# Side-chain swaps in a minibinder against a VbhA domain protein

A tryptophan stands out on the helical face of the target, Antitoxin VbhA domain-containing protein, amid a mix of nonpolar and charged side chains. An 87-residue minibinder meets this face with its first and third helices. All structures here are models, and every effect on binding is computed from them rather than measured.

Target sequence: METKKGMAAILEWRVRFLGEGALQEADYHRALMVAQQLEQSGRISPMEWVAMVRQANAALLGKR

Starting binder: SSPEEIAAAIEIAKIIVRAVGELVGAGKSVEEVRKAVESGYRVLKKFLNKAEKDGVKDLAEFLRKSQDVLIEQLEFSKKLAKKRANQ

Modelled complex:
């Protein structure tokens, strides 16, 4: 059992969608869809999914 | 709470968050997003109350955080509307 695979998926998602901390509104829906696919495939847990969605929300809201 | 009930609550929360996210990403009005958020929040509240009553702490935490997501989506919708009105 390797938790490193889940962490790798999360990091790849963050690089792809959150990049330098900016997230375009047009990409928000895709970011949520990819995060959902990761959870449905078992690569991440439901709690990891909700944390990722909140990270996308923070990037959209400009928190920092 | 059974495993099936827990799985259903998680799936429903994901469906709601994705549906609101689609409205936000499509640039729908604040009123449309607010109505969807209010409806979704009520649905999640019912599952949250049951999860808390049943002592299913992990599910309750997930549902509370999912409700937070809905509020954030509404806040972003308002920020977008204000930005467009100022241009």

Binder helix 1 lies against the target's H29, E39, P46 and W49, while helix 3 runs from the target's M47 past R54 to L61. Each step makes its swaps in the best design so far.

Step 1. What does K65N, in binder helix 3, do? Prediction: Computed binding rises sharply, and the swap is kept. Lysine rests on the target's M47 and V50; asparagine retains V50 and hydrogen-bonds to the target's R54. Removing a positive charge near that arginine may be what helps.

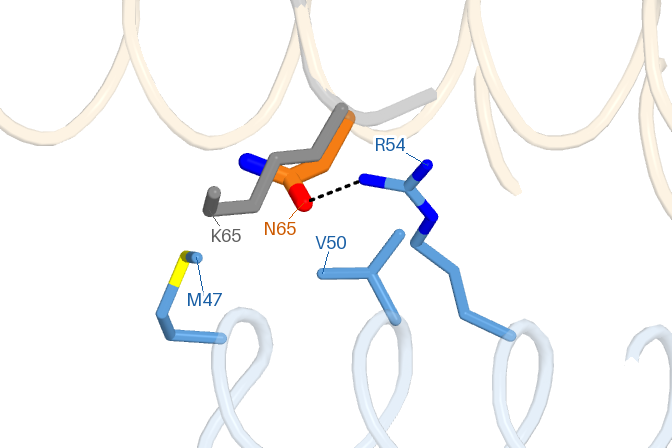
K65N near M47, V50 and R54, with the old side chain gray, the new one orange and target residues blue. Each close-up shows one of several predicted models, with close polar atoms joined by dashes; the text goes by what most predictions agree on, which may be fewer bonds.

Step 2. How does E72D, further along helix 3, fare? Prediction: It scores far below the best design so far and is dropped. Glutamate forms a salt bridge with the target's R54 and a hydrogen bond with its N57. Aspartate may be too short for these, though the variant cannot be placed reliably.

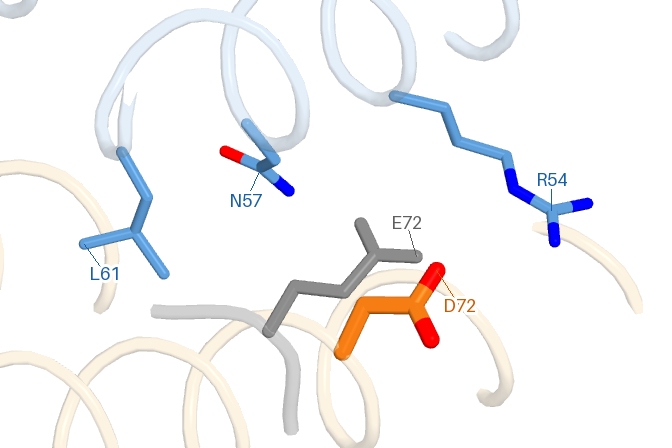
E72D with the target's R54, N57 and L61.

Step 3. What follows from pairing E75L and F76Y in helix 3? Prediction: The pair is predicted to weaken binding and is set aside. Leucine gives up a salt bridge to the target's K63 and most contact with its L61. Tyrosine trades the target's L61 for Y28 and a hydrogen bond to H29, while binder Q73 and K79 lose their hydrogen bonds. Neither swap can be blamed alone.

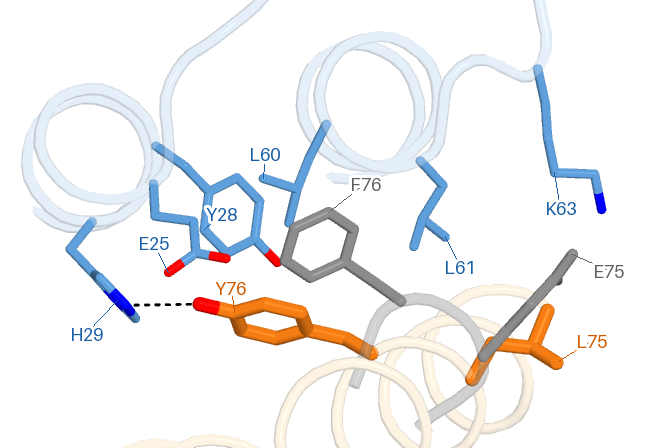
F76Y and E75L among the target's E25, Y28, H29, L60, L61 and K63.

Step 4. What is the effect of I10Y in helix 1? Prediction: It is predicted to be neutral, so isoleucine stays. Both side chains lean on the target's P46, and the larger ring finds no new partner.

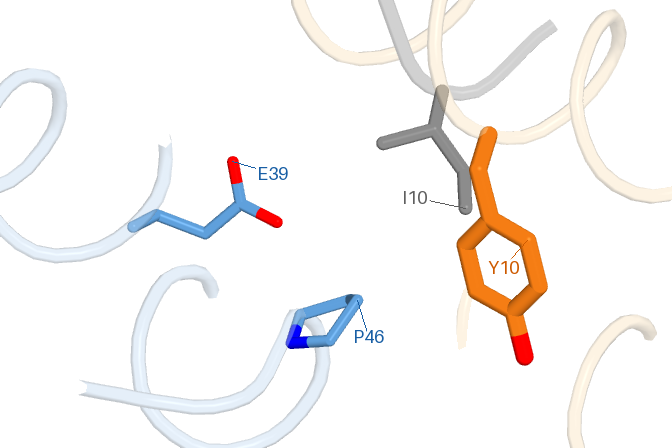
I10Y beside the target's E39 and P46.

Step 5. What happens when E72D comes with L80K, late in helix 3? Prediction: Computed binding falls steeply, and neither is kept. Lysine adds a salt bridge to the target's E25, which leucine only touched. Aspartate contacts the target's N57 and L61 but makes neither of glutamate's polar bonds. Given step 2, E72D is the likelier cause.

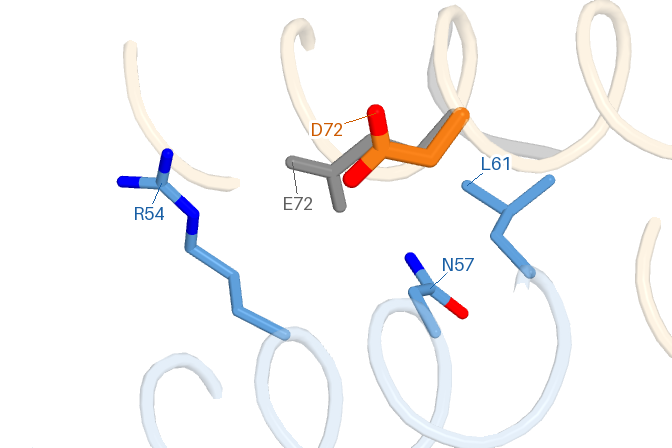
E72D near the target's R54, N57 and L61.

Step 6. How does E72N compare? Prediction: It is predicted to be strongly deleterious, and glutamate remains. The modelled placement is too uncertain to read contacts from, but a short, uncharged amide cannot replace the salt bridge to the target's R54.

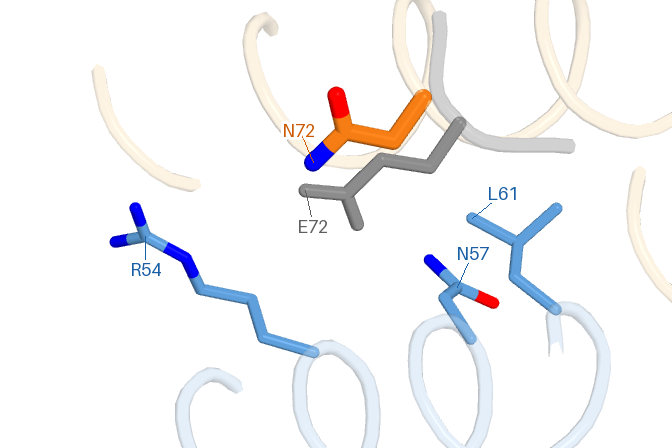
E72N with the target's R54, N57 and L61.

Step 7. What does the charge reversal E11R do in helix 1? Prediction: It scores below the best design so far and is discarded. Glutamate sits near the target's E39, a like charge, whereas arginine makes no lasting target contact. Relieving that repulsion would be expected to help, so the contacts do not explain the result.

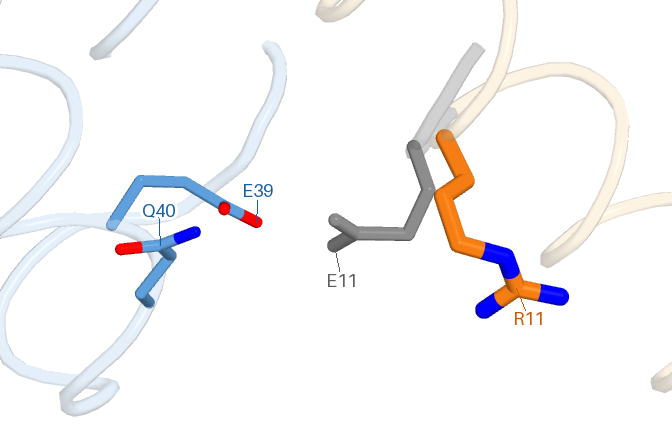
E11R near the target's E39 and Q40.

Step 8. How does K79I, in helix 3, perform? Prediction: Computed binding goes down, so lysine stays. Lysine donates a hydrogen bond to the backbone of the target's L61, which isoleucine only grazes. Binder E75 also loses its salt bridge to the target's K63, and both losses may contribute.

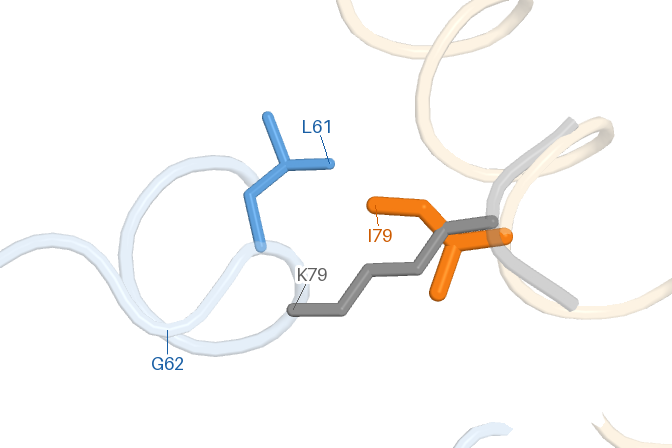
K79I beside the target's L61 and G62.

Step 9. What comes of K45E in helix 2 together with F76V? Prediction: The pair is predicted to strengthen binding greatly, and both are carried forward. Valine keeps the target's L60 and L61 and exchanges E25 for Y28. The binder shifts: its Q73 loses a hydrogen bond, its E72 settles against the target's R54, and its K79 now bonds to the backbone of the target's L60. Position 45 has no stable target contact either way, so the smaller valine may allow a better fit, but neither swap is tested alone.

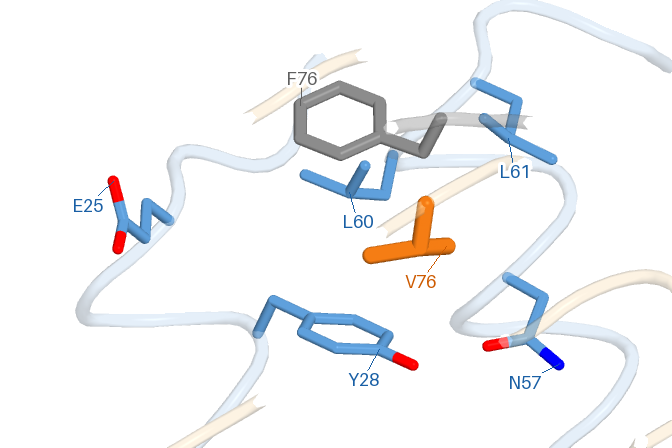
F76V among the target's E25, Y28, N57, L60 and L61.

Step 10. What does F62R do, early in helix 3? Prediction: It gives a poorer predicted binder and is dropped. Phenylalanine covers the target's P46, M47, W49 and V50. Arginine holds none of them steadily, and the binder moves, suggesting that a charge suits this nonpolar patch poorly.

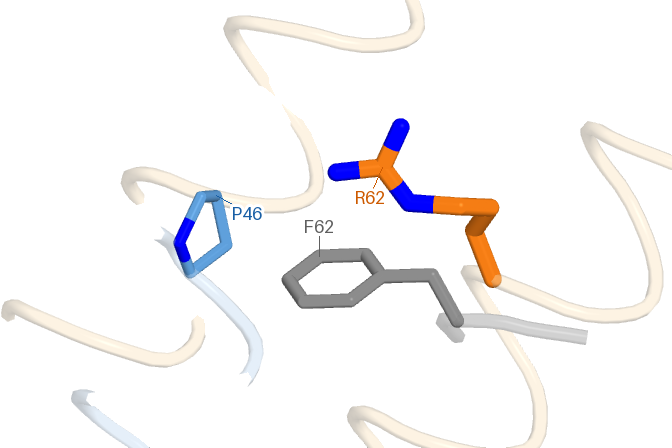
F62R near the target's P46, with the old binder laid onto the new pose.

Step 11. How does G25K, in helix 1, fare? Prediction: Computed binding goes up, and the swap joins the best design so far. Glycine hardly reaches the target's H29, whereas lysine lies against it, probably adding useful contact surface.

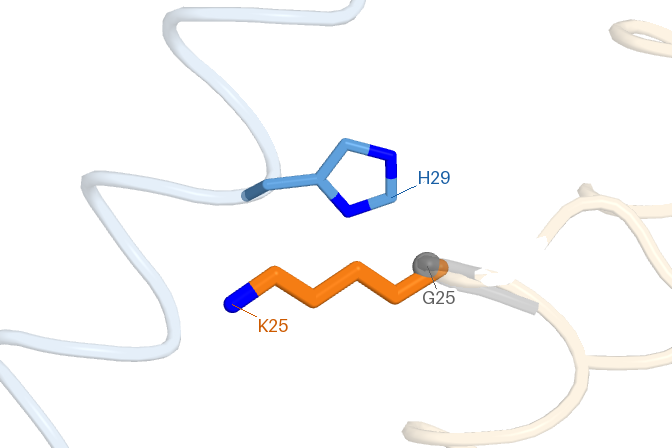
G25K beside the target's H29.

Step 12. What is the effect of F62L? Prediction: It scores about level, and phenylalanine is retained. Leucine still covers the target's P46, M47 and V50, while binder R18 picks up contact with the target's W49. A nonpolar side chain seems sufficient here, even without a ring.

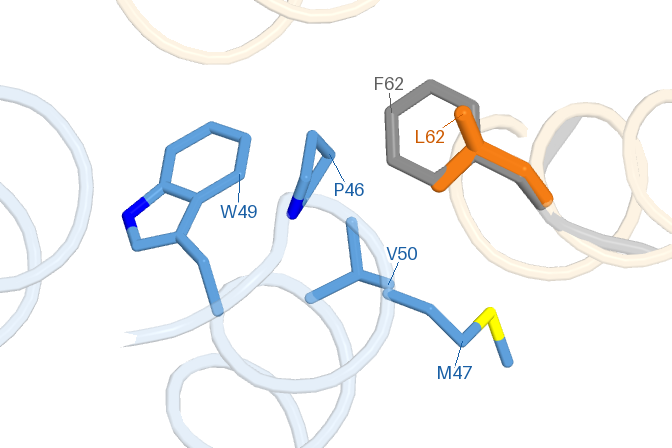
F62L with the target's P46, M47, W49 and V50.

Step 13. What happens with N65Y? Prediction: Computed binding is essentially unchanged, so asparagine stays. Tyrosine spreads over the target's M47, V50, A51 and R54 but lacks the hydrogen bond to R54. Broader contact may compensate, or the gain in step 1 may come mainly from removing lysine.

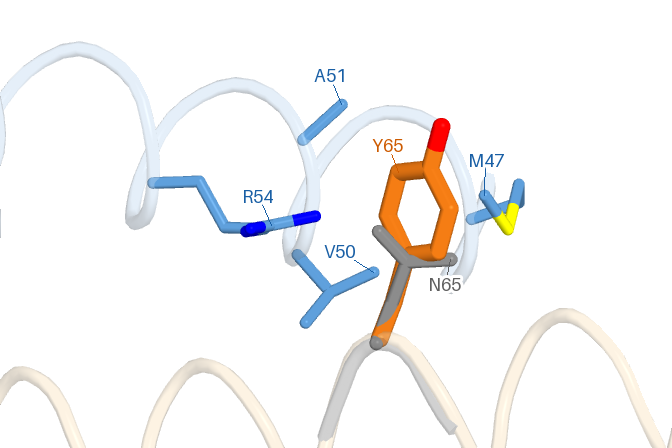
N65Y among the target's M47, V50, A51 and R54.

Step 14. How do E72Y and K79W perform together? Prediction: They are predicted to be deleterious and are left out. Tyrosine touches the target's N57, A58 and L61 but forfeits the bonds to R54 and N57. Tryptophan lies on the target's L60 and L61 without lysine's backbone hydrogen bond. Bulk apparently fails to repay the lost polar bonds, though each swap's share is unknown.

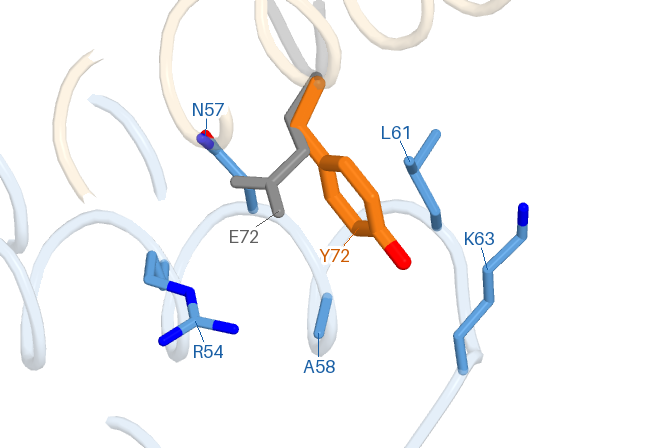
E72Y with the target's R54, N57, A58, L61 and K63.

Step 15. What does E75R do? Prediction: It is predicted to be neutral and is not adopted. Both side chains touch the target's L61. Arginine brings a like charge near the target's K63 at no evident cost, suggesting that charge matters little here.

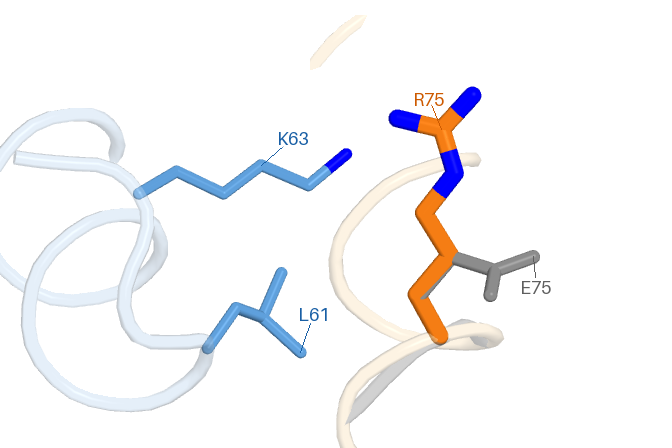
E75R beside the target's L61 and K63.

Step 16. How does D68E, in helix 3, compare? Prediction: It roughly matches the best design so far, which keeps aspartate. Glutamate still touches the target's R54 but loses the salt bridge, so this ion pair seems less important than the one from binder E72.

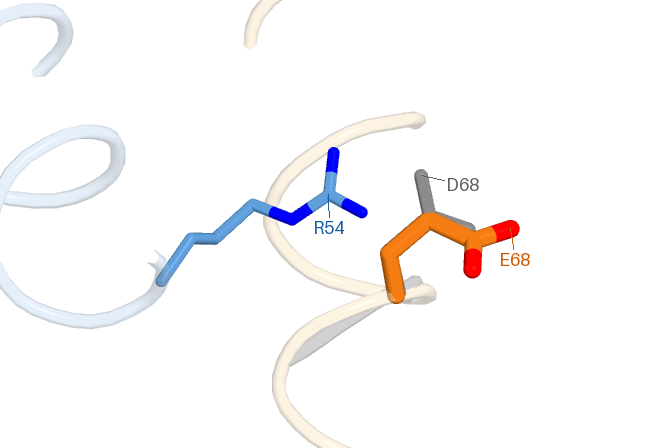
D68E next to the target's R54.

Step 17. What follows from combining I10M and F62D? Prediction: The pair is predicted to weaken binding, and neither is kept. Methionine only brushes the target's P46, and aspartate retains just M47 from phenylalanine's patch. Binder E61 and N65 also lose contacts. A charge at 62 is a plausible cause, as in step 10, but I10M may contribute.

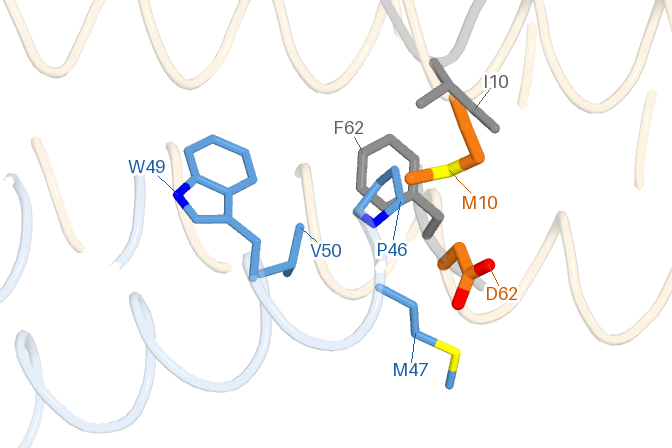
F62D and I10M with the target's P46, M47, W49 and V50.

The best design overall carries G25K, K45E, K65N and F76V. It is a far better predicted binder than the start, and its interface is modelled with confidence.

Final binder: SSPEEIAAAIEIAKIIVRAVGELVKAGKSVEEVRKAVESGYRVLEKFLNKAEKDGVKDLAEFLRNSQDVLIEQLEVSKKLAKKRANQ

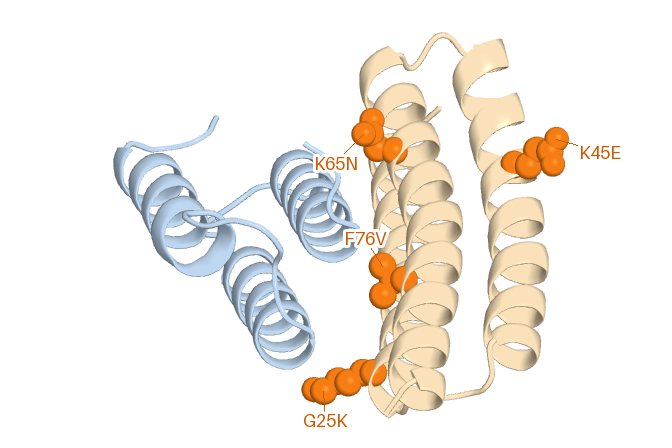
The final complex, with the target pale blue, the binder pale orange and side chains that differ from the start as orange spheres.

The predictions favor a binder that meets the target's R54 and N57 with glutamate at 72. Shortening it to aspartate or asparagine brings the largest predicted losses. Nearby, uncharged asparagine or tyrosine is preferred to lysine at binder position 65, while either acid serves at 68. The target's nonpolar patch around P46, M47 and V50 calls for phenylalanine or leucine at binder position 62, where charges are best avoided.

Toward the target's L60 and L61, the predictions favor lysine at 79, able to bond to the backbone, over a nonpolar replacement. They also favor compact valine at 76, although only tested alongside K45E. On binder helix 1, lysine at 25 reaches the target's H29 and is preferred to glycine, position 10 accepts isoleucine or tyrosine, and arginine at 11 is best avoided.